# Designing a minibinder for Vibrio YiaD

The target is the putative lipoprotein YiaD from Vibrio.

Target sequence, possibly a single domain: MKKIGLFIGLVTLTGAVAANEIVDYSATPYINNQYVVLKDIFKNLKITQKNNGEITIVIPMDYGFQTGKSALKRPMQDQLALFSQFLNTYPESTIRIYGHTDNVGSAASNLKLGFSRARSVENVLVSNNVHQFRITTRSEGEEVPACSNSTPKGRECNRRVEMVLRVDKPQLF

Starting binder sequence: NDDAGLTPEQRSNKYLRRLYDRAIAESQAVKAETRVEVYRQMRESGSPAINQQLLAQAKKEWIALEDRLVDEALEEHARQ

The structures and binding outcomes here are all computed predictions, with no experimental measurements behind them.

## Beside the target's R119

Q: Is the I63T+E66Q variant predicted to bind more strongly or more weakly than the starting design?

A: More strongly, so it becomes the parent, the design that later trials build on. On the binder's second helix, T63 rests against target R119 as isoleucine did. Q66 stays against target F115 and trades a salt bridge to R119 for a hydrogen bond. The old glutamate sat near the target's negative E122, so relief of repulsion may help, though neither substitution is tested alone.

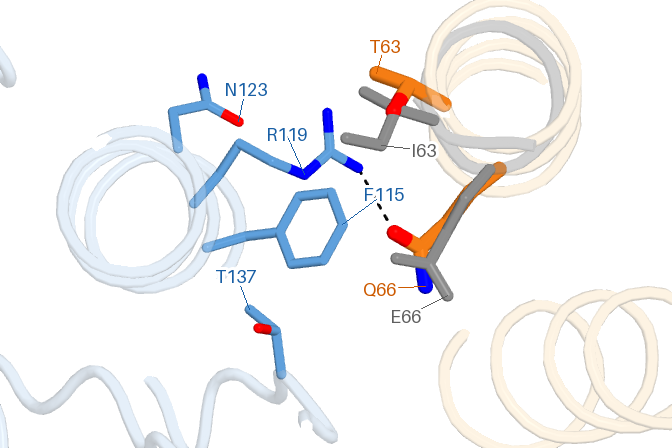
I63T+E66Q beside target F115, R119, N123 and T137, with old side chains gray, new ones orange and target residues blue. In every panel, a dashed line is a polar contact in that particular model; the text follows the consensus of the predictions, so the two can differ.

## The ends of the interface

Q: Where does L16S+L55I land relative to the parent?

A: Far below it in predicted binding, and the parent stays. On the first helix, L16 covers target A107, A108 and L111, a nonpolar patch that the small, polar serine hardly reaches. On the second, I55 still meets target H131 but loses F133 and a backbone hydrogen bond to Q132. Either end could account for the drop.

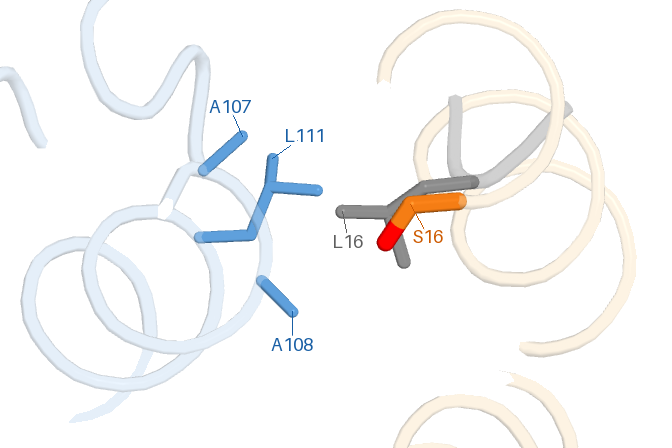
L16S beside target A107, A108 and L111.

Q: What happens to affinity when N13H+L55F+V70K is introduced?

A: Predicted affinity falls sharply, and the variant is dropped. In the parent, N13 touches target A107, L55 meets H131 and F133, and V70 lies against F115. The variant cannot be placed reliably, so its contacts are unknown. A charged lysine against F115 is one plausible problem.

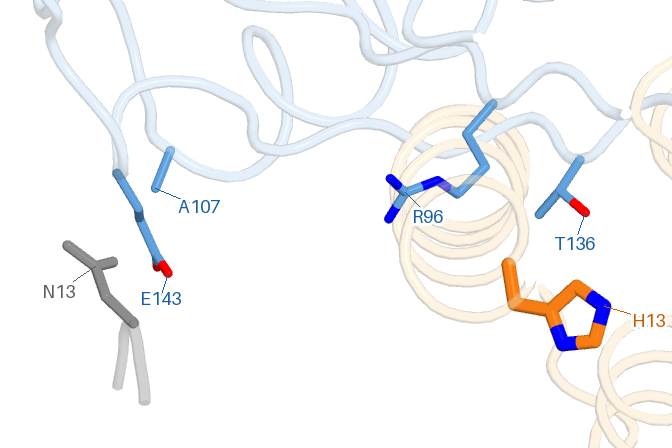
N13H laid onto the parent's pose, near target R96, A107, T136 and E143.

## Along the target helix from R119 to V126

Q: Does K59L+D67N make a stronger binder than the parent, or a weaker one?

A: A much weaker one is predicted, so neither substitution is kept. The parent's second helix uses K59 to hydrogen bond with target N123 and D67 to form a salt bridge with R119. Leucine cannot make that bond and asparagine lacks the charge, but without a dependable pose these remain possible explanations.

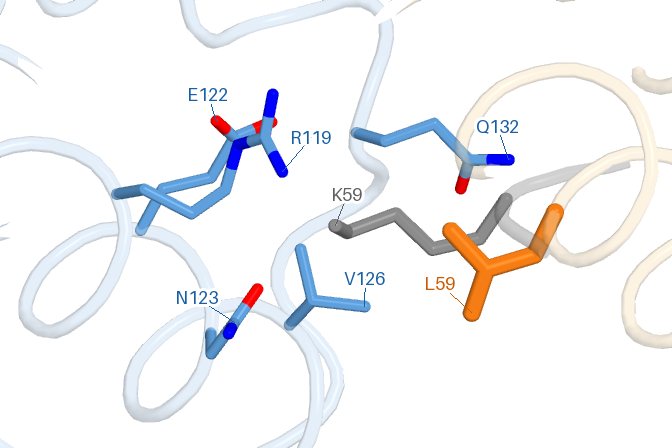
K59L laid onto the parent's pose, near target R119, E122, N123, V126 and Q132.

Q: Where does D21N+K59Y stand against the parent?

A: Far below it in the predictions, and it is discarded. The first helix loses the salt bridge from D21 to target R138, and the second loses K59's contacts with target N123, V126 and Q132. Neither new residue finds a steady partner, and binder K31 and L55 lose packing too, suggesting a wider disturbance.

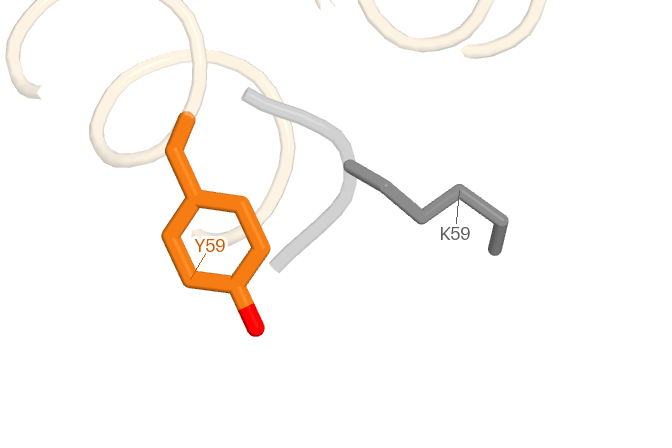
K59Y, with the parent laid onto the variant's pose.

## Around the target's H131, Q132 and F133

Q: How does affinity respond to Q28M+Y39F?

A: Modelled affinity falls, so the parent stands. Both positions lie on the first helix. M28 settles against target T136, which glutamine only grazed. F39 keeps target F133 but leaves H131, having no hydroxyl for the hydrogen bond. Binder K31 also loses its salt bridge to target E122. The pair's effects cannot be separated here.

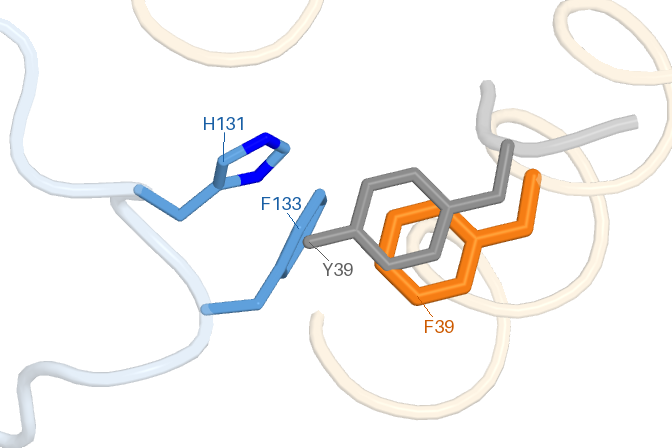
Y39F beside target H131 and F133.

Q: Is L16I+R35L+A58K a stronger or a weaker binder than the parent?

A: Far weaker, as computed, and it is set aside. In the parent, L16 covers the patch around target L111, R35 on the first helix leans on F133, and A58 on the second skims Q132. No trustworthy pose emerges for the variant, so contacts cannot show which change does the damage.

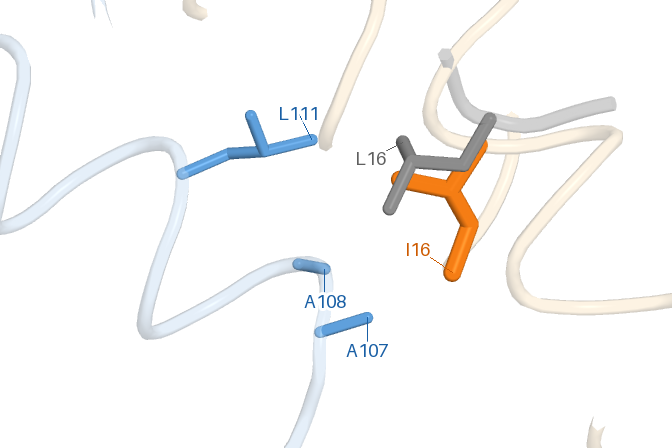
L16I beside target A107, A108 and L111.

Q: Where does A58T alone land?

A: On par in predicted binding, and the parent is retained. Threonine brushes target Q132 and F133, adding little to alanine's faint contact. The salt bridge from binder K31 to target E122 disappears without evident cost.

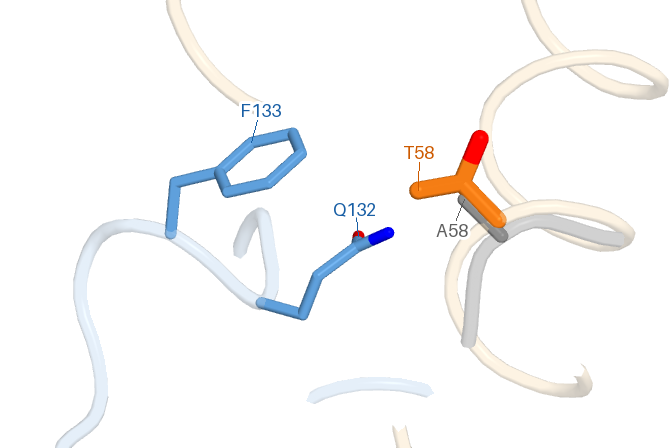
A58T beside target Q132 and F133.

## The target's T136–R138 strand and neighboring helices

Q: What happens to affinity with I24E?

A: Predicted affinity rises, and this variant becomes the parent. Midway along the first helix, I24 lies against target F115 and R138, whereas glutamate only grazes them and T137. Binder Q66 gains a hydrogen bond to T137. That bond, or a negative charge near R138, may explain the gain, although E24 forms no salt bridge.

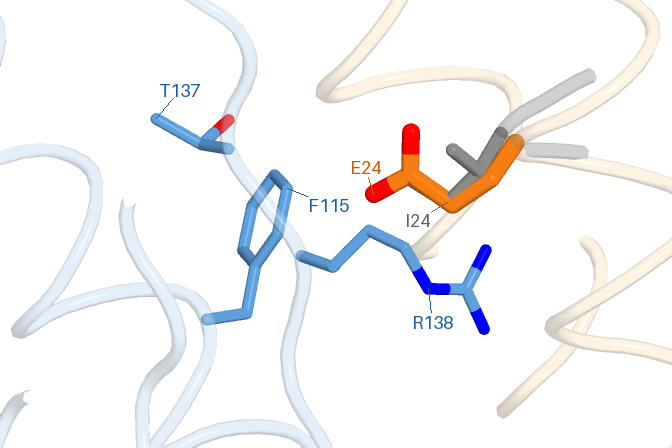
I24E beside target F115, T137 and R138.

Q: Which describes Q28E+K59Y+W62N, stronger than the parent or weaker?

A: Stronger, by prediction, and all three substitutions carry forward. E28 remains at the fringe of target T136. Y59 preserves lysine's contacts with target N123, V126 and Q132 and adds packing against E122. On the same helix, N62 hydrogen bonds to target Q132, where the bulky tryptophan only skimmed E122.

K59Y fared badly alongside D21N, so context seems to matter. Perhaps the smaller residue at 62 makes room for the ring, or perhaps losing D21 was the earlier problem.

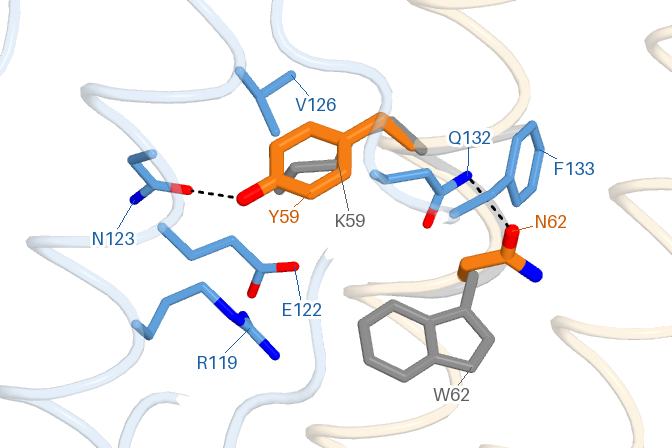
K59Y+W62N among target R119, E122, N123, V126, Q132 and F133.

## The target's F133 and the distant K112

Q: Where does R35E+A49E sit relative to the parent?

A: Level with it in the predictions, so it is not adopted. Glutamate at 35 rests on target F133 as arginine did, suggesting that this contact needs no positive charge. Position 49, on the second helix, has no lasting target contact in either form.

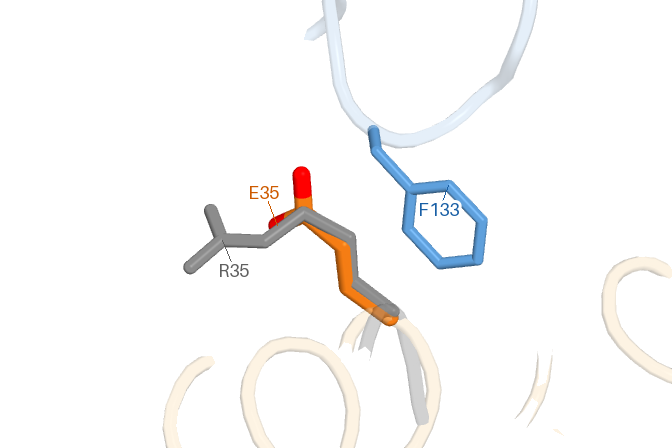
R35E beside target F133.

Q: What does R35L alone do to affinity?

A: Computed affinity falls, and R35 stays. Leucine still meets target F133, but binder T34 and V38 lose their contact with that ring, and Y39 loses its packing against target H131. A hydrophobic residue looks like a natural partner for phenylalanine, yet this one seems to unsettle its neighbors.

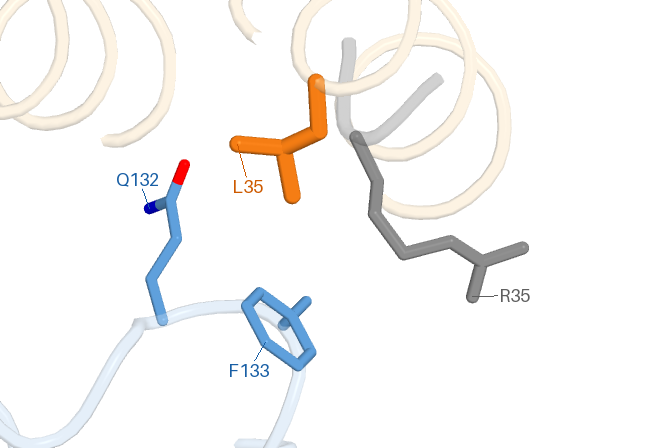
R35L beside target Q132 and F133.

Q: Does Y39L give a stronger binder or a weaker one?

A: Neither; it is predicted to bind about equally, and the parent remains. Y39 hydrogen bonds to target H131 and touches F133, while leucine holds no steady contact. Those interactions appear dispensable here, which cautions against blaming the Q28M+Y39F result on the missing hydroxyl alone.

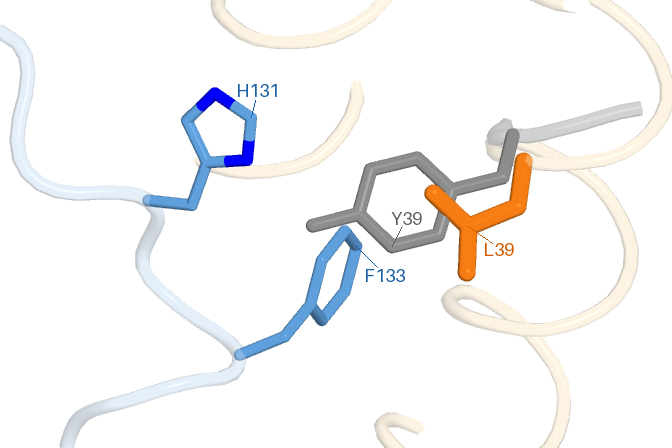
Y39L with target H131 and F133.

Q: Where does R35I+D71Q land against the parent?

A: Below it in modelled binding, so it is dropped. I35 keeps the contact with target F133. Late in the second helix, neutral Q71 gives up aspartate's salt bridge to target K112 and scarcely reaches it. That loss may matter, but the R35L result makes isoleucine a suspect too.

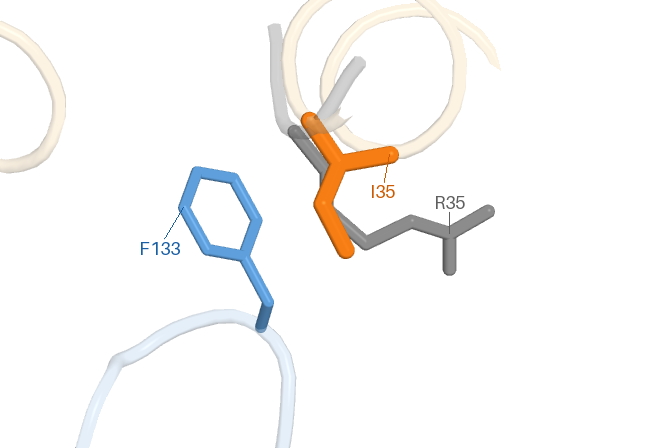
R35I beside target F133.

## The target's basic residues R138 and K112

Q: What happens to affinity when E24H is introduced?

A: Predicted affinity holds steady, and E24 is kept. Histidine lies against target R138 and hydrogen bonds to it, where glutamate made only glancing contact. The contacts do not explain why this closer fit brings no gain.

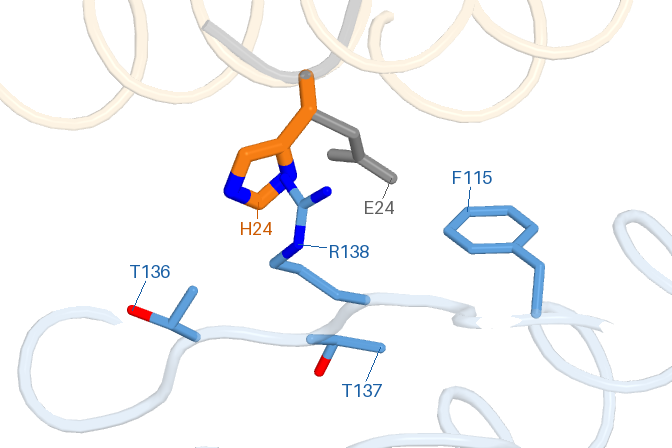
E24H beside target F115, T136, T137 and R138.

Q: Is R35D+L74E stronger or weaker than the parent?

A: It is expected to bind more weakly and is not kept. D35 still touches target F133. Near the end of the second helix, E74 swaps leucine's packing against target A108 and K112 for a salt bridge to K112. Although binder E24 gains a hydrogen bond to the target's S139 backbone, Y20 loses its own, L16 leaves target A107, and R17 loses its salt bridge to E140. These losses may outweigh the new bonds.

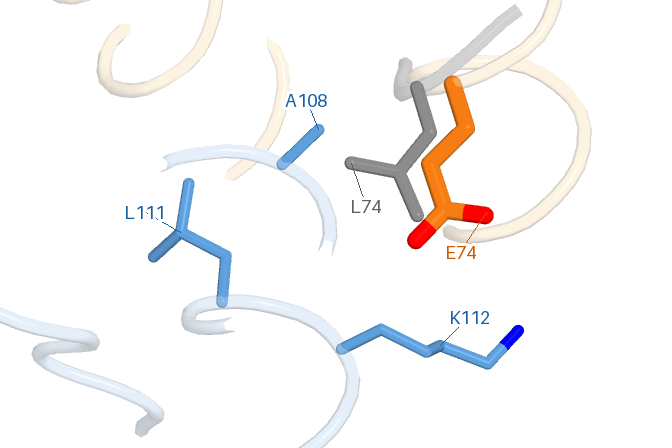
L74E beside target A108, L111 and K112.

## The target's helical face and F133

Q: Where does R35E+Q53A+V70I land?

A: On par, as predicted, leaving the parent in place. E35 maintains contact with target F133, and I70 sits against F115 as valine did, a conservative hydrophobic exchange. Position 53 on the second helix has no stable target contact before or after.

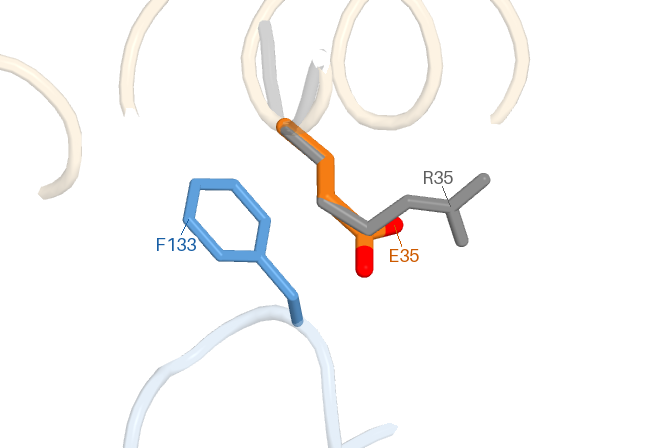
R35E next to target F133.

Q: How does affinity respond to N13T+R35E+Y59R?

A: Computed affinity holds steady, and the parent is unchanged. T13 fits closer to target A107 and E143, and E35 stays on F133. R59 retains tyrosine's contacts and forms a salt bridge to target E122, as does binder K31. However, R59 sits near the target's positive R119, and binder D21 loses its salt bridge to R138. The gains and losses may cancel.

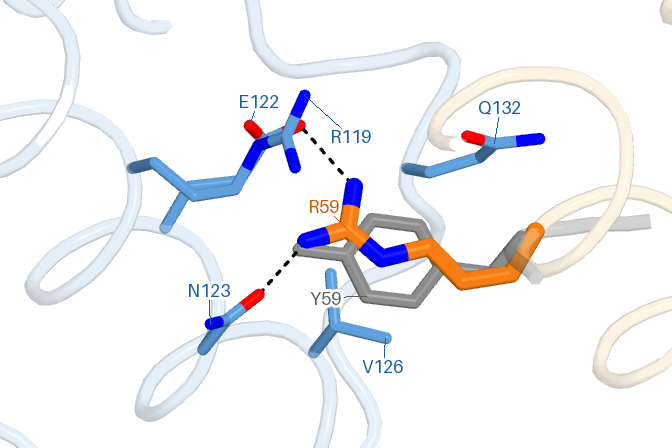
Y59R among target R119, E122, N123, V126 and Q132.

## The whole interface

The best design carries I24E+Q28E+K59Y+W62N+I63T+E66Q and is predicted to bind far better than the start, with a confidently modelled interface.

Final sequence: NDDAGLTPEQRSNKYLRRLYDRAEAESEAVKAETRVEVYRQMRESGSPAINQQLLAQAYKENTALQDRLVDEALEEHARQ

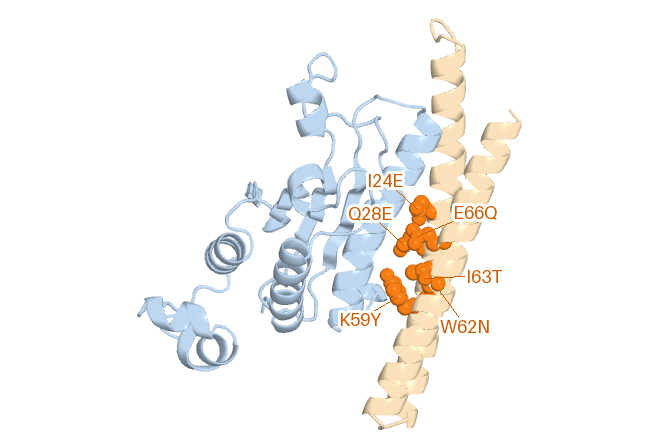
The final complex, with the target pale blue, the binder pale orange and side chains that differ from the start as orange spheres.

On the binder's first helix, the predictions favor leucine at 16 against target A107, A108 and L111, and tyrosine at 20 against L111 and S139. Complementary charges accompany them, with R17 facing target E140 and E143, and D21 facing R138. Polar glutamate or histidine suits position 24. Binder K31, T34, R35 and V38 gather around target F133, where position 35 accepts a long charged residue of either sign and nearby 39 tolerates leucine.

On the second helix, the favored designs place L55 against target H131, tyrosine or arginine at 59 toward N123, and asparagine at 62 toward Q132. Neutral, polar T63 and Q66 sit beside target R119, although these, like Y59 and N62, gained only in combination. Acidic D67 and D71 pair with target R119 and K112, valine or isoleucine at 70 covers F115, and L74 covers A108.

The clearest single substitution to avoid is R35L. Combined trials also argue, less directly, against shrinking L16, putting charges at 70 or 74, and neutralizing D21, D67 or D71. Overall, the predictions favor hydrophobic cover for the target's nonpolar patches and acidic partners for its basic side chains.